# Substitutions in a minibinder against an EfeO-type cupredoxin-like protein

The target is an EfeO-type cupredoxin-like domain-containing protein from an Acidimicrobiaceae bacterium.

Target sequence: MFVTLRGGGESTSPDPPGLTTITAIDFAYSPELIKTGGDVTLRLRNEGAVYHDLRIEGIDDFSLEALPDEDDTGSVKLESGSYVLFCSVPGHQDAGMIGELLVS

Starting minibinder: SVSIPELAEAMGLSLAETRRFVELDDRIYDRVATEADKAEYRRLQILGGKSTPEFVELLLRQREERRAQ

Here is the predicted structure of the unmutated complex.
Amino acid sequence: MFVTLRGGGESTSPDPPGLTTITAIDFAYSPELIKTGGDVTLRLRNEGAVYHDLRIEGIDDFSLEALPDEDDTGSVKLESGSYVLFCSVPGHQDAGMIGELLVS
Amino acid sequence: SVSIPELAEAMGLSLAETRRFVELDDRIYDRVATEADKAEYRRLQILGGKSTPEFVELLLRQREERRAQ
């Protein structure tokens, strides 16, 4: 009997209130635009083939990182504004791993 | 088939670094990697500085070839 461990085979549930899931592939985030309140909780789910992270430009004490088929969740309080999300692995941002976080 | 020299060139790593990366890739995929293994894997991926669609394609083929043995 086949084991159902292939990518995308796990159940996808709606995010709990207050949590936003960002899916990483090679090489993109989905969604690329995130809107939240000031208590920001993000889950990075890596559906790609290689390691990815998620950083917020200017916010050095927050990062998420995931190996293939892992996820990571973290929270940070941010002032209202627009923030750039990016992957810090060399080449990934230039290849398309950049997003925007709008905090209201 | 994808050779270690091909993968090394695509990654921007030495042959020795690439062999280590492949060993760690197997340990991660087999779910036996320690936290230190995972940290070294991330470091090598960052050190190489070349993460392109071409690299990903080569890595996936190389991984498939290794794991079919």

All structures and binding outcomes described here are computational predictions, not measurements.

## Helix 3 and its neighbors

The first candidate combines Q45K, in binder helix 3, with S51N, in the following loop. The starting design, which is the first parent, has no reliable pose, so neither original residue has assignable contacts. The candidate is a poorer predicted binder and is dropped. It too lacks a dependable pose, leaving the loss unexplained.

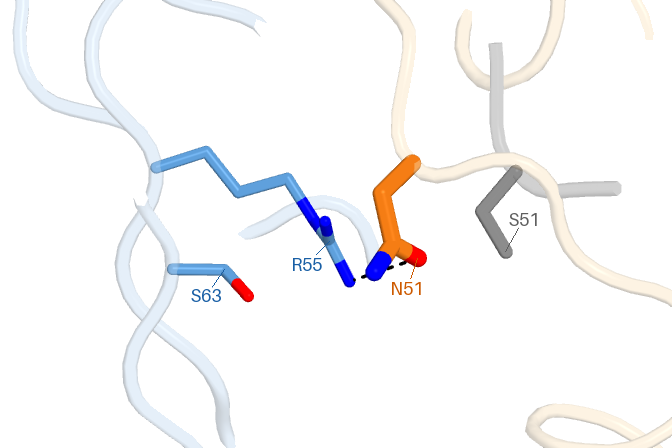
S51N near target R55 and S63, with the old binder laid onto the new pose; the old side chain is gray, the new one orange and target residues blue. Throughout, dashed lines are the polar contacts of just the one model drawn; the discussion ignores those that don't recur across predictions.

The next candidate makes R42M in helix 3 and L59I in helix 4, again with no known contacts to start from. Predicted affinity is essentially unchanged, and the parent stays. The model still cannot place the binder with confidence.

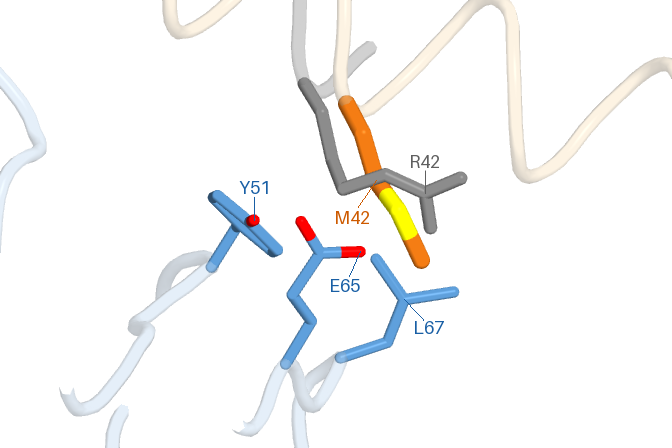
R42M with target Y51, E65 and L67.

I46R replaces a hydrophobic helix 3 residue, whose partners are likewise unknown, with a long, positively charged one. Predicted affinity increases, and this candidate becomes the parent. A defined pose emerges, in which R46 forms a salt bridge with target D53, hydrogen bonds to Y51 and to the side chain and backbone of S88, and packs against Y51, V89 and P90. Arginine probably suits this site because its aliphatic stem can lie on nonpolar surface while its tip reaches polar partners, despite the like charge of target R55 nearby.

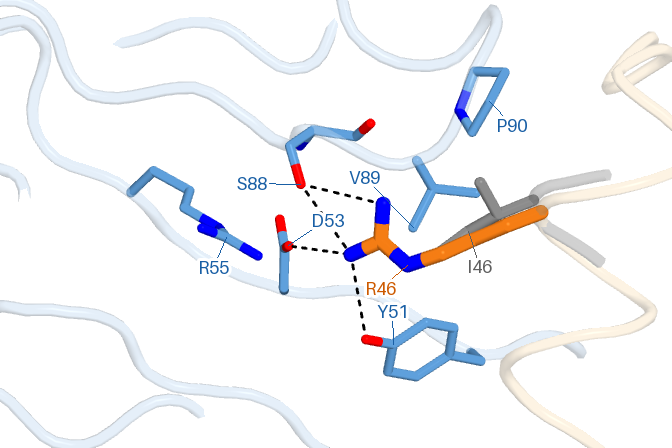
I46R with target Y51, D53, R55, S88, V89 and P90.

Y29M in helix 2 is then paired with Q45H. In the parent, Y29 rests on target P68, while Q45 lies against target V50 and Y51 and hydrogen bonds to the Y51 backbone. The pair is computed to be favorable and is carried forward. M29 still meets P68, and H45 retains only the packing on Y51. These contacts do not explain the gain, and neither substitution can be credited alone.

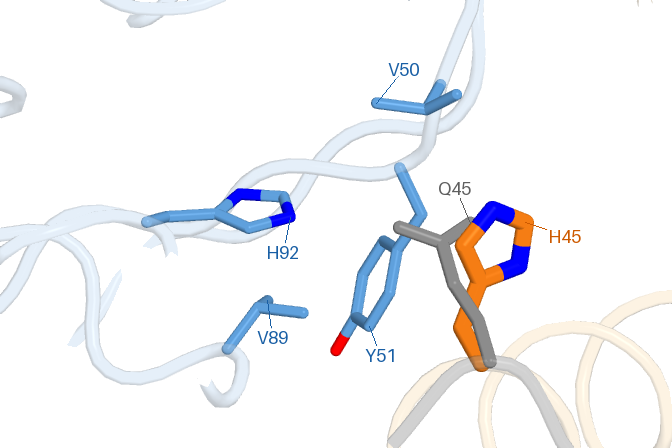
Q45H with target V50, Y51, V89 and H92.

I28L and R31Q alter helix 2 and the loop after it, where I28 grazes target L67 and R31 grazes target D69. The prediction hardly moves, and neither is kept. L28 lightly touches L67 and P68, while Q31 has no stable partner, so the exchange seems to involve only marginal contacts.

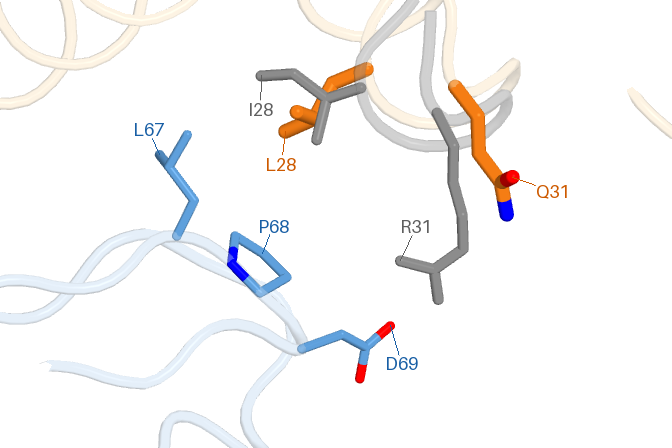
I28L and R31Q with target L67, P68 and D69.

R46I restores isoleucine where arginine engages target Y51, D53, S88, V89 and P90. Predicted affinity falls sharply, and R46 is retained. The variant has no reliable pose. Isoleucine can supply neither the salt bridge nor the side-chain hydrogen bonds, which suggests that these help fix the binder in place.

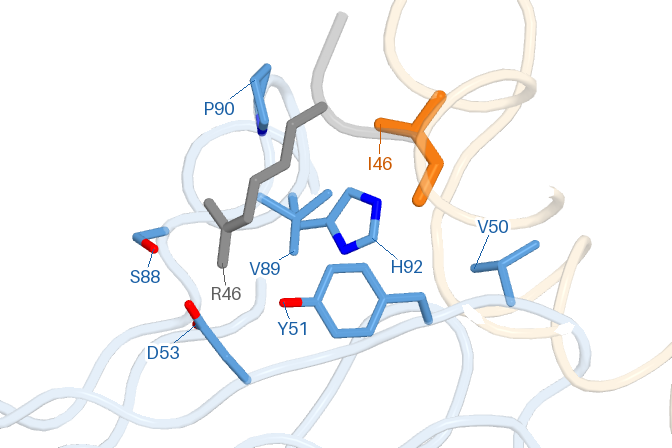
R46I, with the variant laid onto the earlier design's pose, beside target V50, Y51, D53, S88, V89, P90 and H92.

## Helix 4 and the flanks of the interface

V32T, in the loop after helix 2, comes with T52M in helix 4. Neither old residue makes lasting contact with the target. The result is a large predicted gain and a new parent. T32 still has no partner, but M52 packs against target F27, G91 and H92. Binder P53 now meets target A95 and binder V56 meets target D26, while the salt bridge from binder R42 to target E65 and the hydrogen bond from binder S51 to target H92 disappear. Methionine plausibly helps seat helix 4, although a contribution from V32T cannot be excluded.

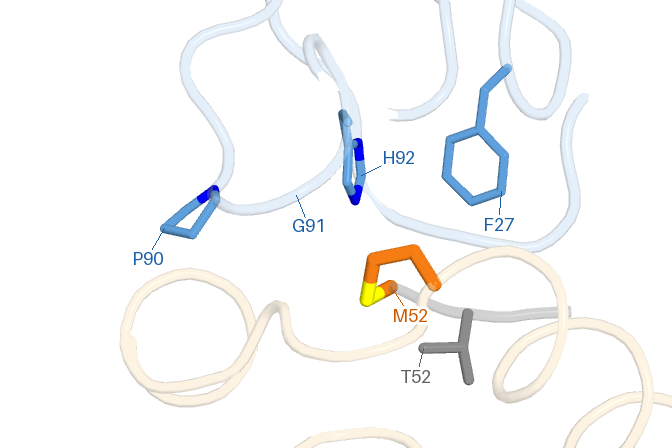
T52M with target F27, P90, G91 and H92.

M52I puts a branched side chain in place of the methionine lying on target F27, G91 and H92. This is a much poorer predicted binder, so M52 stays. I52 touches the same residues, but binder V56 leaves target D26 and the R42 bridge to target E65 returns. Hydrophobicity alone appears insufficient: isoleucine, like the earlier threonine, branches close to the backbone and may lack the reach and flexibility needed here.

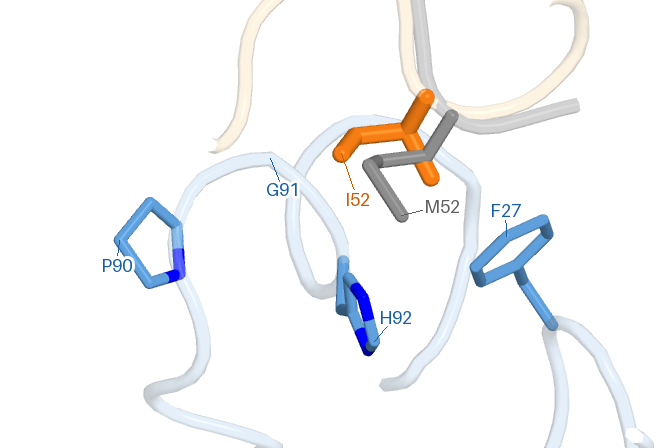
M52I with target F27, P90, G91 and H92.

The following candidate combines I28N, at a residue that skims target L67, with R42L, at one that packs against target Y51. Predicted affinity decreases greatly, and both are discarded. No dependable pose remains. Asparagine might disturb the binder's own packing, or leucine might fit poorly beside Y51, but the effects cannot be separated.

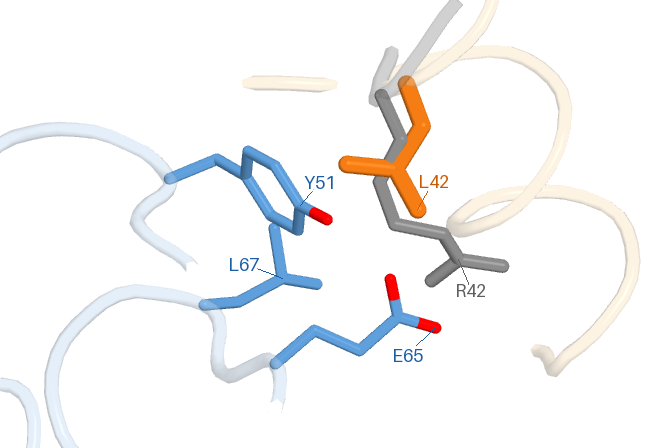
R42L with target Y51, E65 and L67.

R31K preserves the positive charge of a loop residue that only brushes target D69. It is computed to be strongly unfavorable and is not adopted. K31 forms a salt bridge with D69, and R42 pairs with target E65, but binder M52, P53 and V56 lose their packing on target F27, A95 and D26, respectively. The new ion pairs may accompany a shift in pose that costs more at helix 4 than they repay.

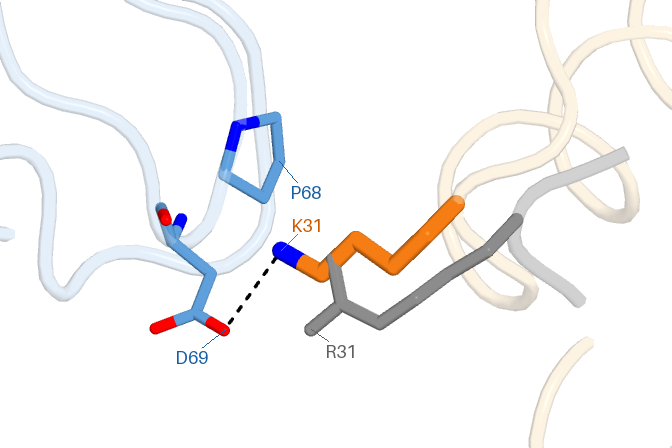
R31K with target P68 and D69.

P53S and L60N both make helix 4 more polar. In the parent, binder P53 sits against target F27 and A95, and L60 against target A49. A large predicted loss follows, leaving the parent in place. S53 and N60 only skim F27 and A49, and M29 loses target P68. Binder F55 gains target V50 and the R42 bridge to E65 reappears, but these apparently cannot replace the nonpolar packing given up by the pair.

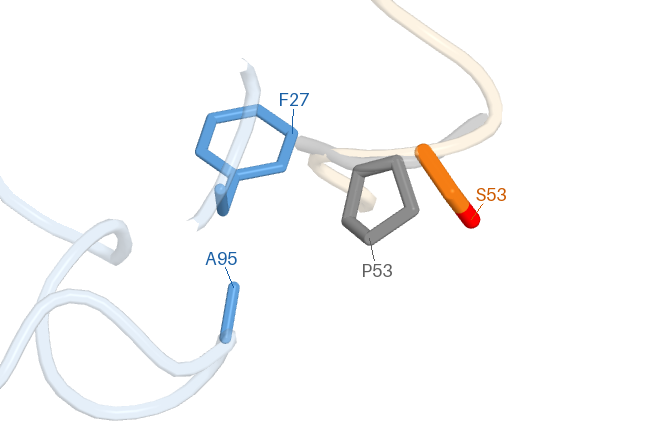
P53S with target F27 and A95.

## Positions facing target Y51 and F27

R46Y introduces an aromatic ring where arginine bridges to target D53, hydrogen bonds to Y51 and S88, and packs on Y51 and P90. Predicted affinity falls steeply, and the arginine stays. Y46 hydrogen bonds to Y51 and D53 and lies against Y51, V89 and P90, but lacks the salt bridge and the bond to S88. Elsewhere, M29 leaves target P68 and R42 again pairs with target E65. Taken with the isoleucine result, this suggests that the site needs arginine's charged tip as well as packing.

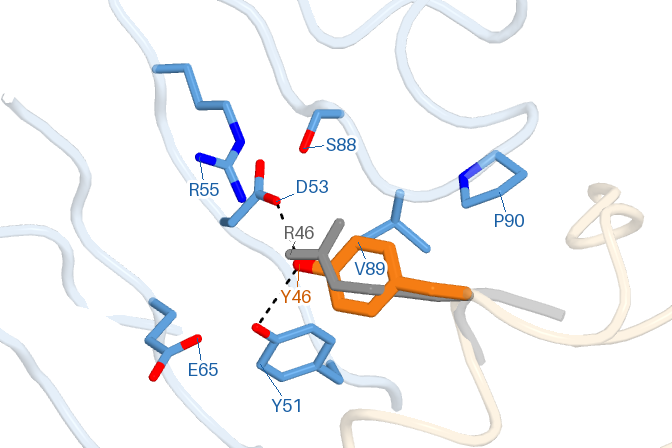
R46Y with target Y51, D53, R55, E65, S88, V89 and P90.

H45F replaces the histidine resting on target Y51 with a larger, nonpolar ring. The candidate is a far poorer predicted binder and is set aside. F45 contacts target V50, Y51 and V89, R46 gains a bond to the target S88 backbone, and the R42 bridge to E65 forms. However, helix 4 loses the same packing on target F27, A95 and D26 as with R31K. The bulkier ring may improve its local fit by displacing the rest of the interface.

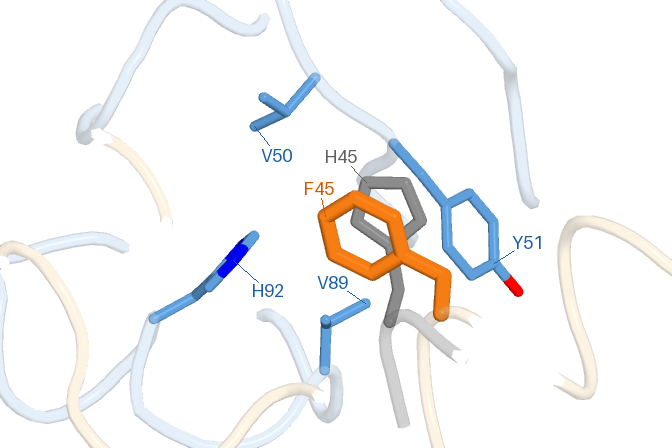
H45F with target V50, Y51, V89 and H92.

P53M changes, this time alone, the binder proline that contacts target F27 and A95. It brings a large predicted loss, and proline is kept. M53 holds F27 but not A95, while binder F55 picks up target V50. Since serine also gives up A95, proline's compact ring may fit this surface particularly well, and its rigidity may help shape the start of helix 4.

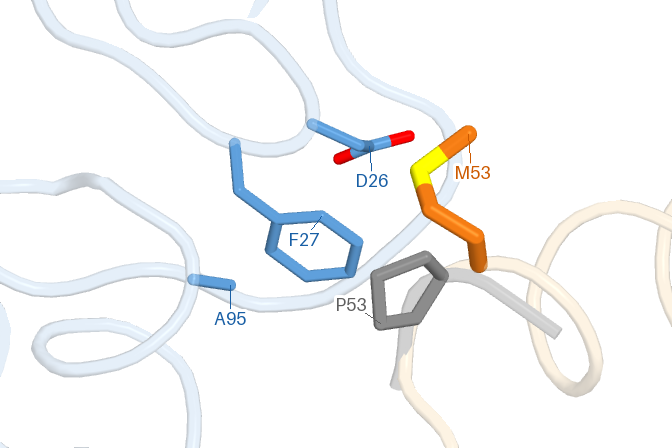
P53M with target D26, F27 and A95.

## Helix 1 and the edge of the interface

L7M alters a helix 1 residue with no persistent target contact. Predicted affinity rises, and the candidate becomes the parent. M7 does not engage the target either, so the contacts offer no explanation. An indirect effect through the binder's fold is possible.

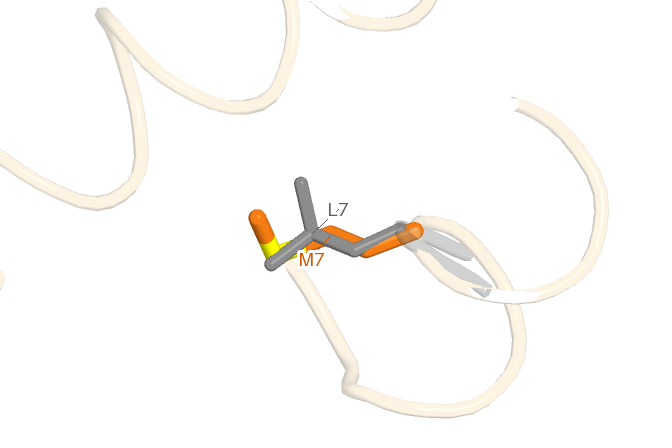
L7M, with no target residue close enough to be drawn.

L60D places a negative charge in helix 4, where leucine packs against target A49. Predicted affinity decreases markedly, and leucine is retained. D60 makes only glancing contact with A49, as asparagine did. A short, charged side chain probably covers this nonpolar spot poorly and is costly to strip of water.

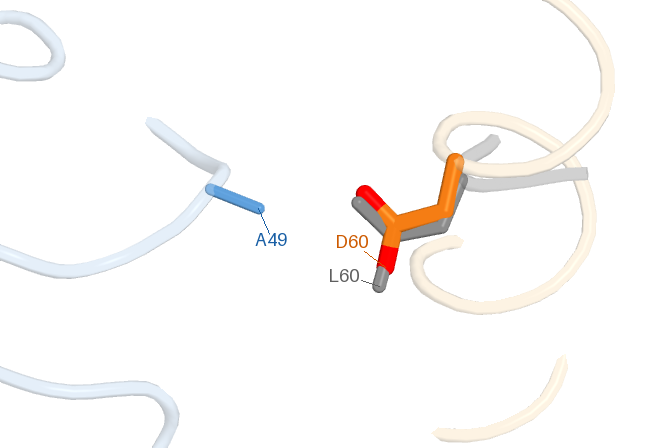
L60D with target A49.

## What the target favors

The best design overall is the L7M candidate, which also carries Y29M, V32T, Q45H, I46R and T52M. It has a confidently modelled interface and is a far better predicted binder than the start.

Final sequence: SVSIPEMAEAMGLSLAETRRFVELDDRIMDRTATEADKAEYRRLHRLGGKSMPEFVELLLRQREERRAQ

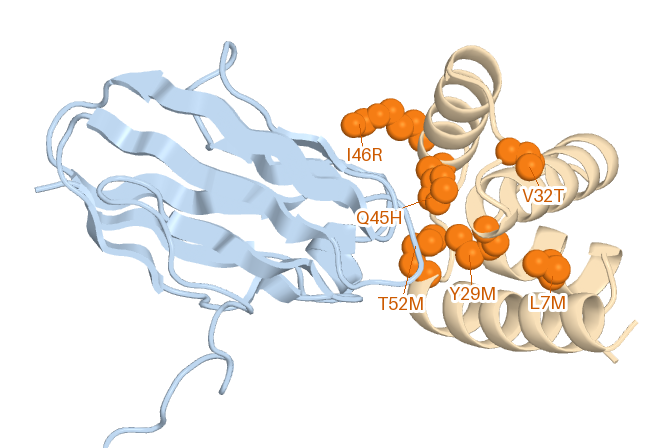
The final complex, with the target pale blue, the binder pale orange and side chains that differ from the start as orange spheres.

The predictions favor an interface carried by helices 3 and 4. On helix 3, position 46 calls for arginine, which reaches target D53, S88 and Y51 while packing on P90. Histidine is preferred to phenylalanine at 45, and in the final model it both packs on target Y51 and hydrogen bonds to its backbone. Binder R42 also rests on Y51.

On helix 4, the predictions favor flexible methionine at 52 against target F27, G91 and H92, proline at 53 against F27 and A95, and nonpolar leucine at 60 against A49. Binder V56 covers target D26, F27 and V50, and R63 bonds to the A49 backbone. On the other flank, binder M29 meets target P68, Y41 and K38 pack on L67, and K38 pairs with E70. None of these supporting residues is tested alone.

The predictions disfavor uncharged replacements at 46, branching at 52, replacing the proline at 53, and short polar side chains at 60. They also argue against adding contacts at the expense of helix 4 packing: the salt bridges from binder K31 to target D69 and from binder R42 to target E65 both turn up in much poorer predicted binders.